The binder covered a broad, mixed stretch of its target's surface: the exposed edge of a strand, a helix with a largely nonpolar loop after it, and a cluster of polar loops nearer the N-terminus. The target was a Streptomyces protein, or possibly one domain of it, containing an HNH endonuclease signature motif. The binder was a 63-residue minibinder with a short strand and three helices.

Target sequence: MAAKICKKDGCESPVRRNRNGVGMGYCEAHFNPALKADARVRHTSICKDSDCSAPVQRNKNGQSMGYCKEHWIIHTNAAPLRPLGSRYTTTDGYVMVKVDRRKSVGEHRVVMEQHLGRPLLKGETVHHINGVRDDNRLENLELWYSPQPSGQRVEDLLQYAVTTHRAALEALLKGVPDESEPAA

Starting binder: NDDYYYLDADYLVEVFEDNLDASEEEIRAAYQQFKEDYHLKDSEELEEEYILLAKFIIELLKQ

Predicted starting complex, target first:
Amino acid sequence: MAAKICKKDGCESPVRRNRNGVGMGYCEAHFNPALKADARVRHTSICKDSDCSAPVQRNKNGQSMGYCKEHWIIHTNAAPLRPLGSRYTTTDGYVMVKVDRRKSVGEHRVVMEQHLGRPLLKGETVHHINGVRDDNRLENLELWYSPQPSGQRVEDLLQYAVTTHRAALEALLKGVPDESEPAA
Amino acid sequence: NDDYYYLDADYLVEVFEDNLDASEEEIRAAYQQFKEDYHLKDSEELEEEYILLAKFIIELLKQ
Repeated sequence: MAAKICKKDGCESPVRRNRNGVGMGYCEAHFNPALKADARVRHTSICKDSDCSAPVQRNKNGQSMGYCKEHWIIHTNAAPLRPLGSRYTTTDGYVMVKVDRRKSVGEHRVVMEQHLGRPLLKGETVHHINGVRDDNRLENLELWYSPQPSGQRVEDLLQYAVTTHRAALEALLKGVPDESEPAA
Repeated sequence: NDDYYYLDADYLVEVFEDNLDASEEEIRAAYQQFKEDYHLKDSEELEEEYILLAKFIIELLKQ
């Protein structure tokens, strides 16, 4: 894609890109935080909401965001996004569920967390037993542990089991016959 | 974990604060970069929400 040209009259330099690689409308020479702050000097220092006297939030360049932190959150949450509980399917077949105004989570993950009564921990994943990624019935879901980094030390596996699944581990150990005792 | 995403309003401020006259095509390009930078799985719904929230944020900042 061709670089966009700075919006300053007579400038042919490419626009400055932010840390996310998106053009900013002006080149490095014409993008100046102090100059941008001066160009926005008419912006108030007080939140625009009626009956609010809190100072506005400012971005990293010192420019007013128009609202205090609390009202900024309120106004951005008023965006008419799809409602909570909305579902959609990704291109790789997973069903996503909107669990917050701006957050979506895999439905298989939501179902498993409800079953466990806790959030999934780092390294835990949810497997679809029949391989059908939109079949999120609990009987088709299985909790897996996916080690990070690839490959797993035996010590890390044992620590995860003891720390995270102690009750299940203790139940399994009680069911294992001792070699020095007769079975049942 | 890779099984979720979060569309951050403050991130969108950083993307658009110096381009408040961004066209819809520029916003769609920003979405593609956002998806690639965060290794997100694509969907029409994610793109539509990105565009809607971006336009909403731009309007809040224009005041």

Every structure and every effect on binding described here came from calculation, with no experiment behind it. A script made each mutant from the best design so far, called the parent sequence.

The first mutant combined D3V, E49Y and I57E. Binder Asp3 had made a backbone hydrogen bond with target Gly106, and Ile57 had rested on target Trp72 and Thr76. Binder Glu49 had lain against the target's Leu81 and Arg82, hydrogen-bonding to the Arg82 backbone and forming a salt bridge with Lys98. Predicted binding was far weaker, with no reliable pose. Losing the salt bridge or putting charge against a tryptophan could each have been costly.

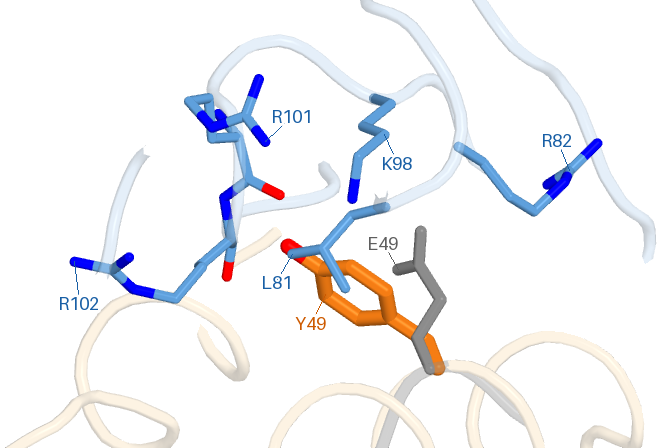
E49Y overlaid on the parent pose near target Leu81, Arg82 and Lys98, with the old side chain gray, the new one orange and target residues blue. Only one of the repeated predictions is pictured each time, with dashes for its possible hydrogen bonds; only those that persist from model to model count as bonds in the text.

Next came E14K, D18L and Q33L. Binder Asp18 had sat against target Met24 and Phe31, while Glu14 and Gln33 had only grazed target Asn18 and Asn20, respectively. Computed binding went down sharply, and the binder could not be placed with confidence. Stripping acids from a face that met lysine- and arginine-rich loops may have been responsible.

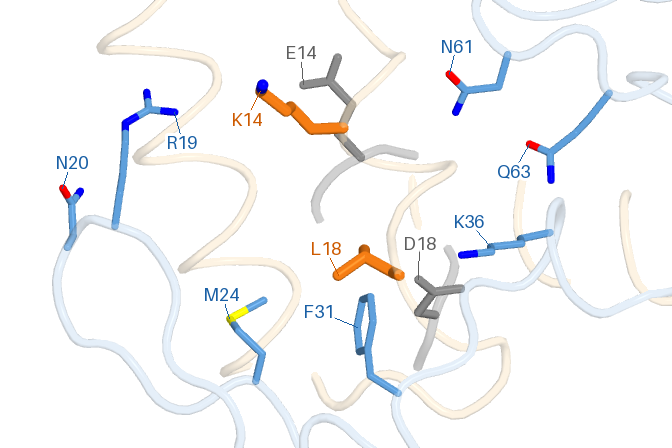
D18L and E14K with target Arg19, Asn20, Met24 and Phe31.

D18W, N19F and F56L changed binder Asp18 again, along with Asn19, at the fringe of target Met24, and Phe56, which had covered target Ala78, Ala79 and Pro80. The calculation strongly disfavored this mutant and gave no trustworthy complex. Two new rings might have crowded the binder's loop, or leucine might have left the Pro80 patch underfilled.

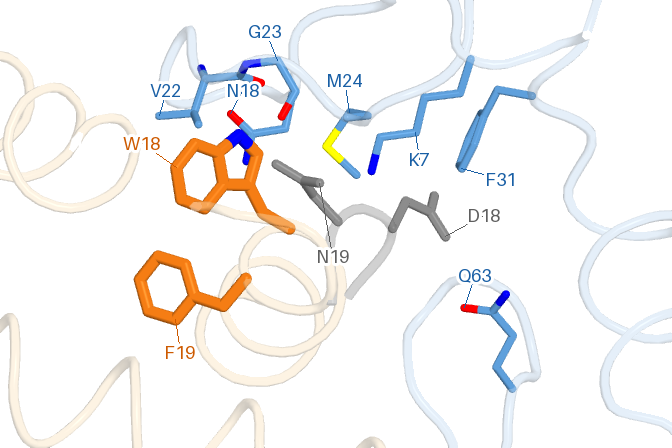
D18W and N19F overlaid on the parent pose beside target Lys7, Met24 and Phe31.

E49P, on its own, replaced the third-helix glutamate that had engaged target Leu81, Arg82 and Lys98. Predicted binding was much weaker, and the pose became uncertain. Proline can form neither the salt bridge nor the side-chain hydrogen bond, and it probably distorted the helix as well.

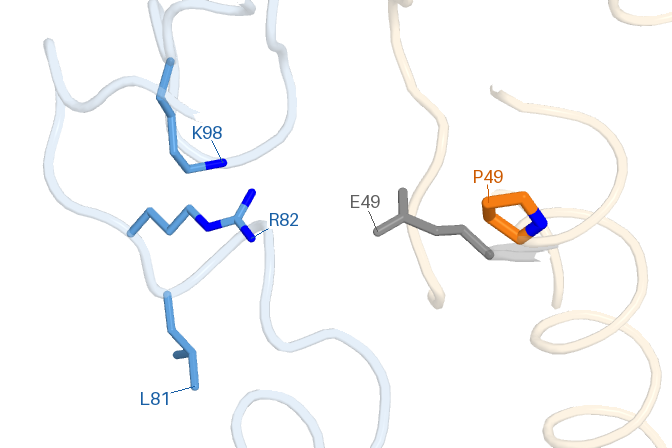
E49P with target Leu81, Arg82 and Lys98.

Another mutant carried Q33E, E45S and L52Q. Binder Gln33 had skimmed target Asn20, Glu45 had leaned on target Tyr88, and Leu52 had touched target Pro80. Computed binding fell a long way, leaving no dependable pose. Shorter or more polar side chains may have packed poorly along the third helix, though no edit could be singled out.

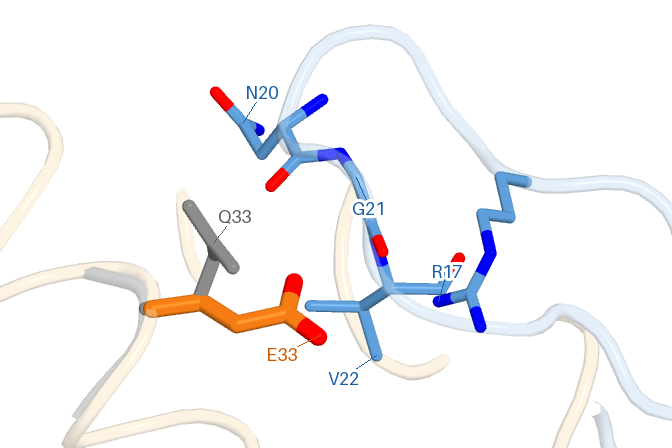
Q33E overlaid on the parent pose near target Asn20 and Val22.

V15F enlarged a first-helix residue that had just brushed target Asn18, Asn20 and Val22. Predicted binding was essentially unchanged, so the parent sequence stayed. The ring settled on target Val22 and Met24, but binder Asp18 lost Met24, and binder Glu26 swapped its salt bridge from target Lys4 to Lys7. Gains and losses apparently cancelled.

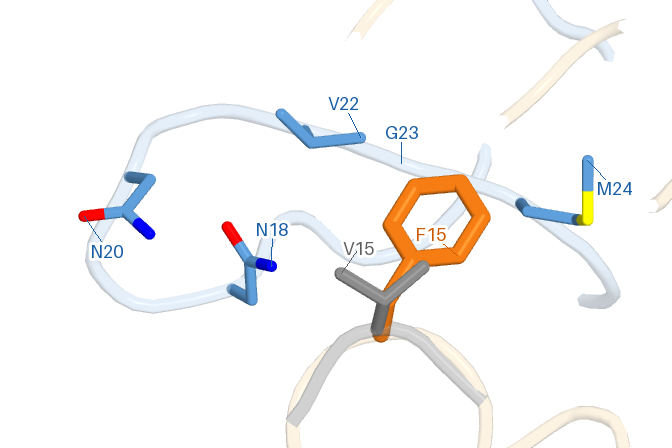
V15F among target Asn18, Asn20, Val22 and Met24.

E49Q kept the shape of the binder glutamate beside target Arg82 and Lys98 while removing its charge. The calculation disfavored it, and no convincing pose emerged. Since glutamine can still hydrogen-bond, the negative charge itself seemed to matter, which also fit the results with tyrosine and proline.

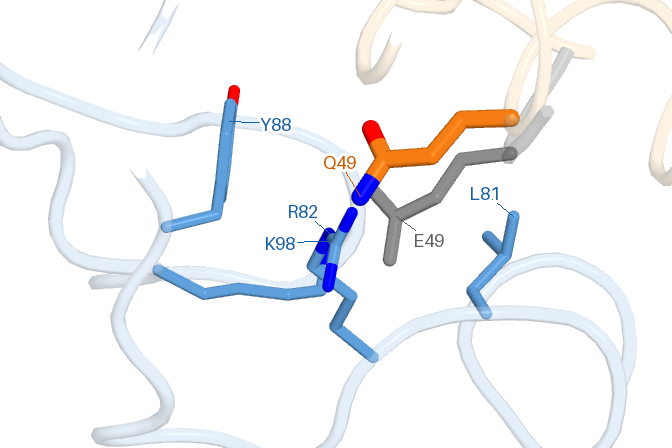
E49Q with target Leu81, Arg82, Tyr88 and Lys98.

L53Y altered a third-helix leucine that had contacted target Leu81 and Arg102. Computed binding went up, and this mutant became the parent sequence. Tyr53 lay across target Ala79 and Leu81, and binder Asp8 now met target Arg102, although binder Ile57 lost touch with target Trp72. The broad ring probably covered the nonpolar loop better than leucine had.

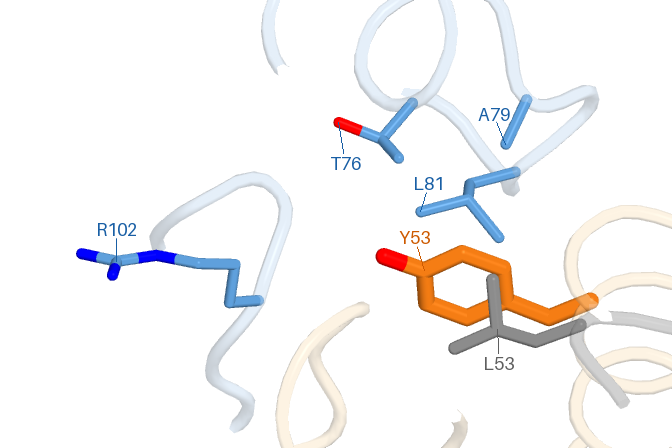
L53Y with target Thr76, Ala79, Leu81 and Arg102.

D3N, D18K and E45L followed. In the new parent sequence, Asp3 had contacted the target's Gly106, His108 and Arg109, and Glu45 its Arg82 and Tyr88. Binder Asp18 had held a salt bridge to target Arg16 and a hydrogen bond to target Asn61. Predicted binding was far weaker, with the binder's position unresolved. Each edit removed an acid beside an arginine, so a charge mismatch was plausible.

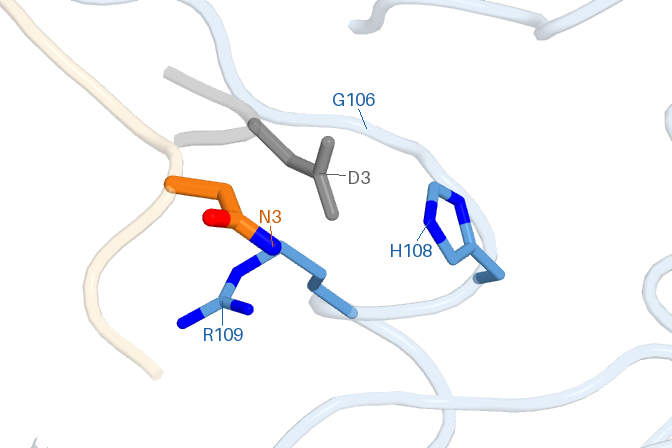
D3N overlaid on the parent pose near target Gly106, His108 and Arg109.

D8F put an aromatic ring just before the binder's first helix, where aspartate had rested on target Arg102. Computed binding dropped steeply. The pose shifted, Phe8 found no lasting partner, and binder Asp3 lost its hydrogen bonds to target Gly106 and His108. A small acid may have helped hold the neighboring strand in place.

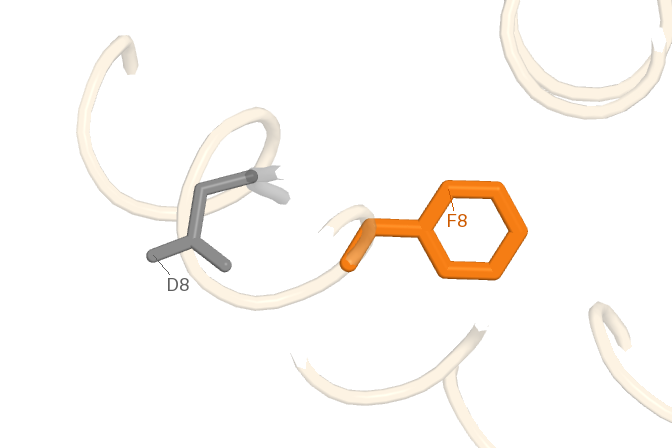
D8F with the earlier binder overlaid on the new pose, where no target residue is near enough to be drawn.

V13A trimmed a first-helix valine that had pressed on target Met65 and Trp72. The calculation favored the edit, and it was carried forward. Ala13 kept only Trp72, and binder Asp18 lost its hydrogen bond to target Asn61. However, binder Asp10 gained a hydrogen bond to Trp72, and binder Asp21 and Glu49 gained salt bridges to target Lys7 and Arg82, respectively. The smaller side chain may have let the helix seat more comfortably.

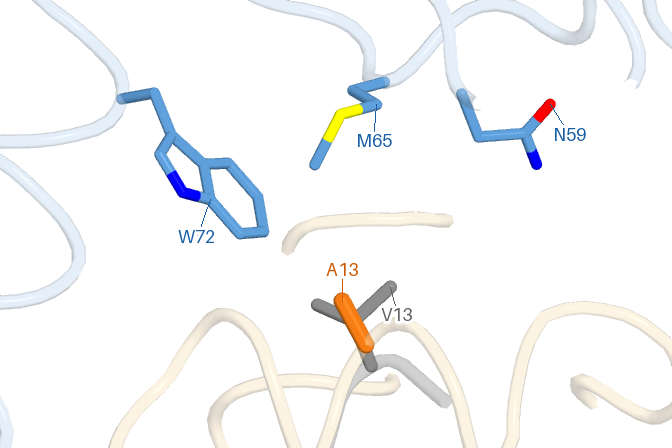
V13A with target Asn59, Met65 and Trp72.

D3E lengthened the binder acid that had hydrogen-bonded to target Gly106 and His108 and touched Arg109. Predicted binding was weaker. Glu3 retained only the backbone bond to Gly106, and binder Glu49 lost its salt bridge to target Arg82, while binder Asp18 gained one to target Arg16. With charge unchanged, aspartate's shorter reach was the likely difference.

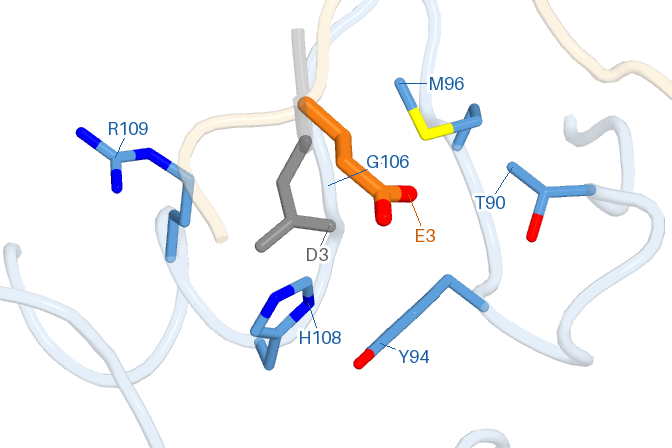
D3E with target Gly106, His108 and Arg109.

Y5V, A29W and L61M spanned the binder. Its Tyr5 had contacted target Met96 and hydrogen-bonded to target Ser104, Ala29 had lain at the edge of target Asn20, and Leu61 had touched target Met65 and Trp72. Computed binding went up, and all three edits entered the parent sequence. Val5 kept the backbone bond to Ser104 and met target Tyr88, while Met61 stayed on Trp72. Trp29 spread over the target's Met1, Lys4 and Met24 and hydrogen-bonded to its Ala2 backbone, and binder Glu14 gained hydrogen bonds to target Asn18 and Asn20. The extra buried surface may have helped, but no edit was tested alone.

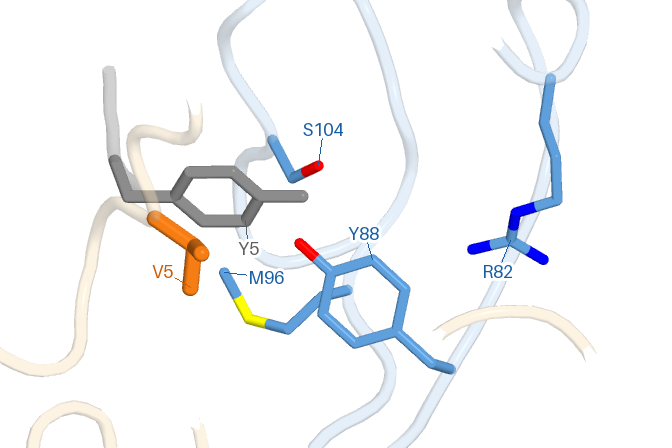
Y5V with target Tyr88, Met96 and Ser104.

E17D, E26Q and Y53Q came next. Binder Glu17 had hydrogen-bonded to target Arg40, Asn59 and Asn61, Glu26 had formed a salt bridge with target Lys4, and Tyr53 had covered target Ala79 and Leu81. The calculation disfavored the set heavily and yielded no credible pose. Lost reach, lost charge and lost aromatic packing were all possible causes.

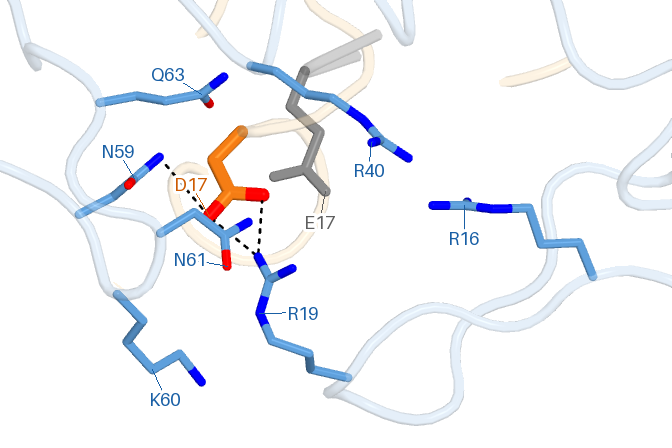
E17D with target Arg40, Asn59 and Asn61.

E14N shortened and neutralized a binder residue that had rested on target Arg19 and hydrogen-bonded to target Asn18 and Asn20. Computed binding went down. Asn14 made no persistent contact, and binder Tyr11 and Phe16 lost target Asn20 and Met24, respectively. The long acid had probably helped tether the first helix to this loop.

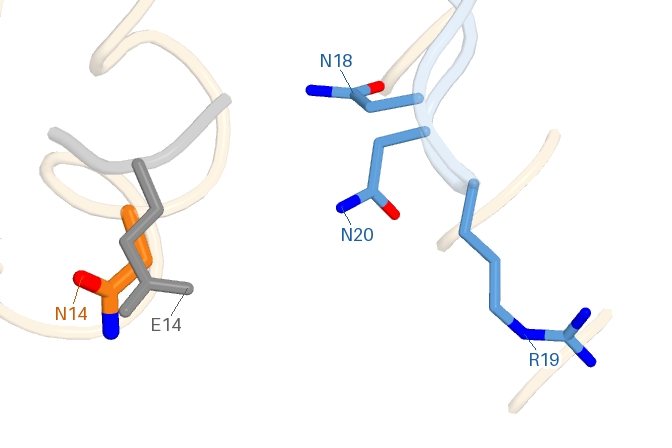
E14N with target Asn18, Arg19 and Asn20.

D18E, L52Q and L60R were combined in one mutant. Binder Asp18 had made a backbone hydrogen bond with target Lys7, and Leu52 had only skirted target Pro80. Binder Leu60 had nestled among target Tyr67, Trp72, His75 and Thr76. Predicted binding was much weaker, and the model offered no firm placement. Arginine in that largely aromatic pocket was a plausible cause, though the other edits could have contributed.

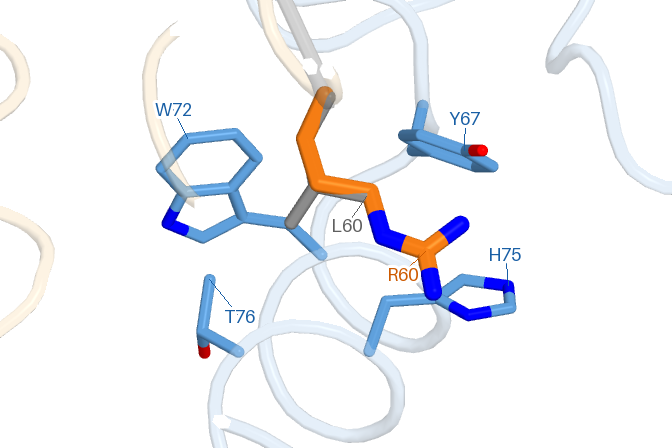
L60R overlaid on the parent pose among target Tyr67, Trp72, His75 and Thr76.

The best design overall carried Y5V, V13A, A29W, L53Y and L61M. Its interface was modelled with confidence, and its predicted binding was far stronger than that of the starting binder.

Final binder: NDDYVYLDADYLAEVFEDNLDASEEEIRWAYQQFKEDYHLKDSEELEEEYILYAKFIIELMKQ

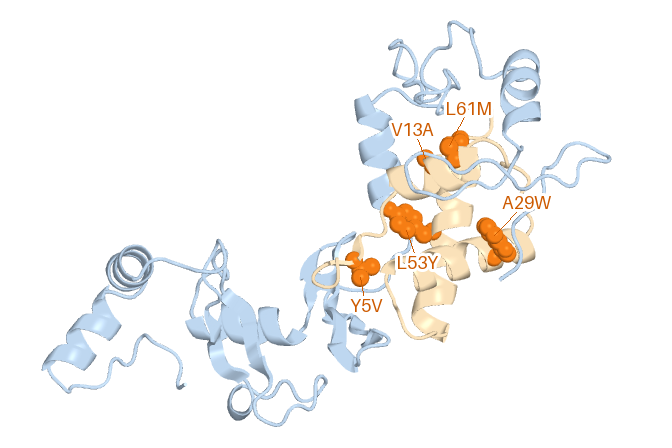
The final complex, with the target pale blue, the binder pale orange and the side chains that differ from the start shown as orange spheres.

For this target, the predictions favored backbone pairing from binder positions 3, 5 and 7 to target Gly106, Ser104 and Arg102. They also favored a nonpolar face on the third helix, with binder Tyr53 and Phe56 on the target loop around Pro80, and binder Ile57, Leu60 and Met61 around target Trp72. Of these, only Tyr53 was tested alone. Binder position 13 did better with a small alanine against Trp72, and tryptophan at 29 belonged to a favored combination.

Around that packing, the calculation preferred well-placed acids on the binder: glutamate at 49 for target Lys98 and Arg82, glutamate at 14 beside target Arg19, and short aspartates at 3 and 8 near target Arg109 and Arg102. Neutralizing the glutamates, lengthening Asp3 and putting a ring at position 8 were the clearest things to avoid. Replacing binder Asp18 or making the third helix's nonpolar face polar also looked risky, though that evidence came only from combined edits.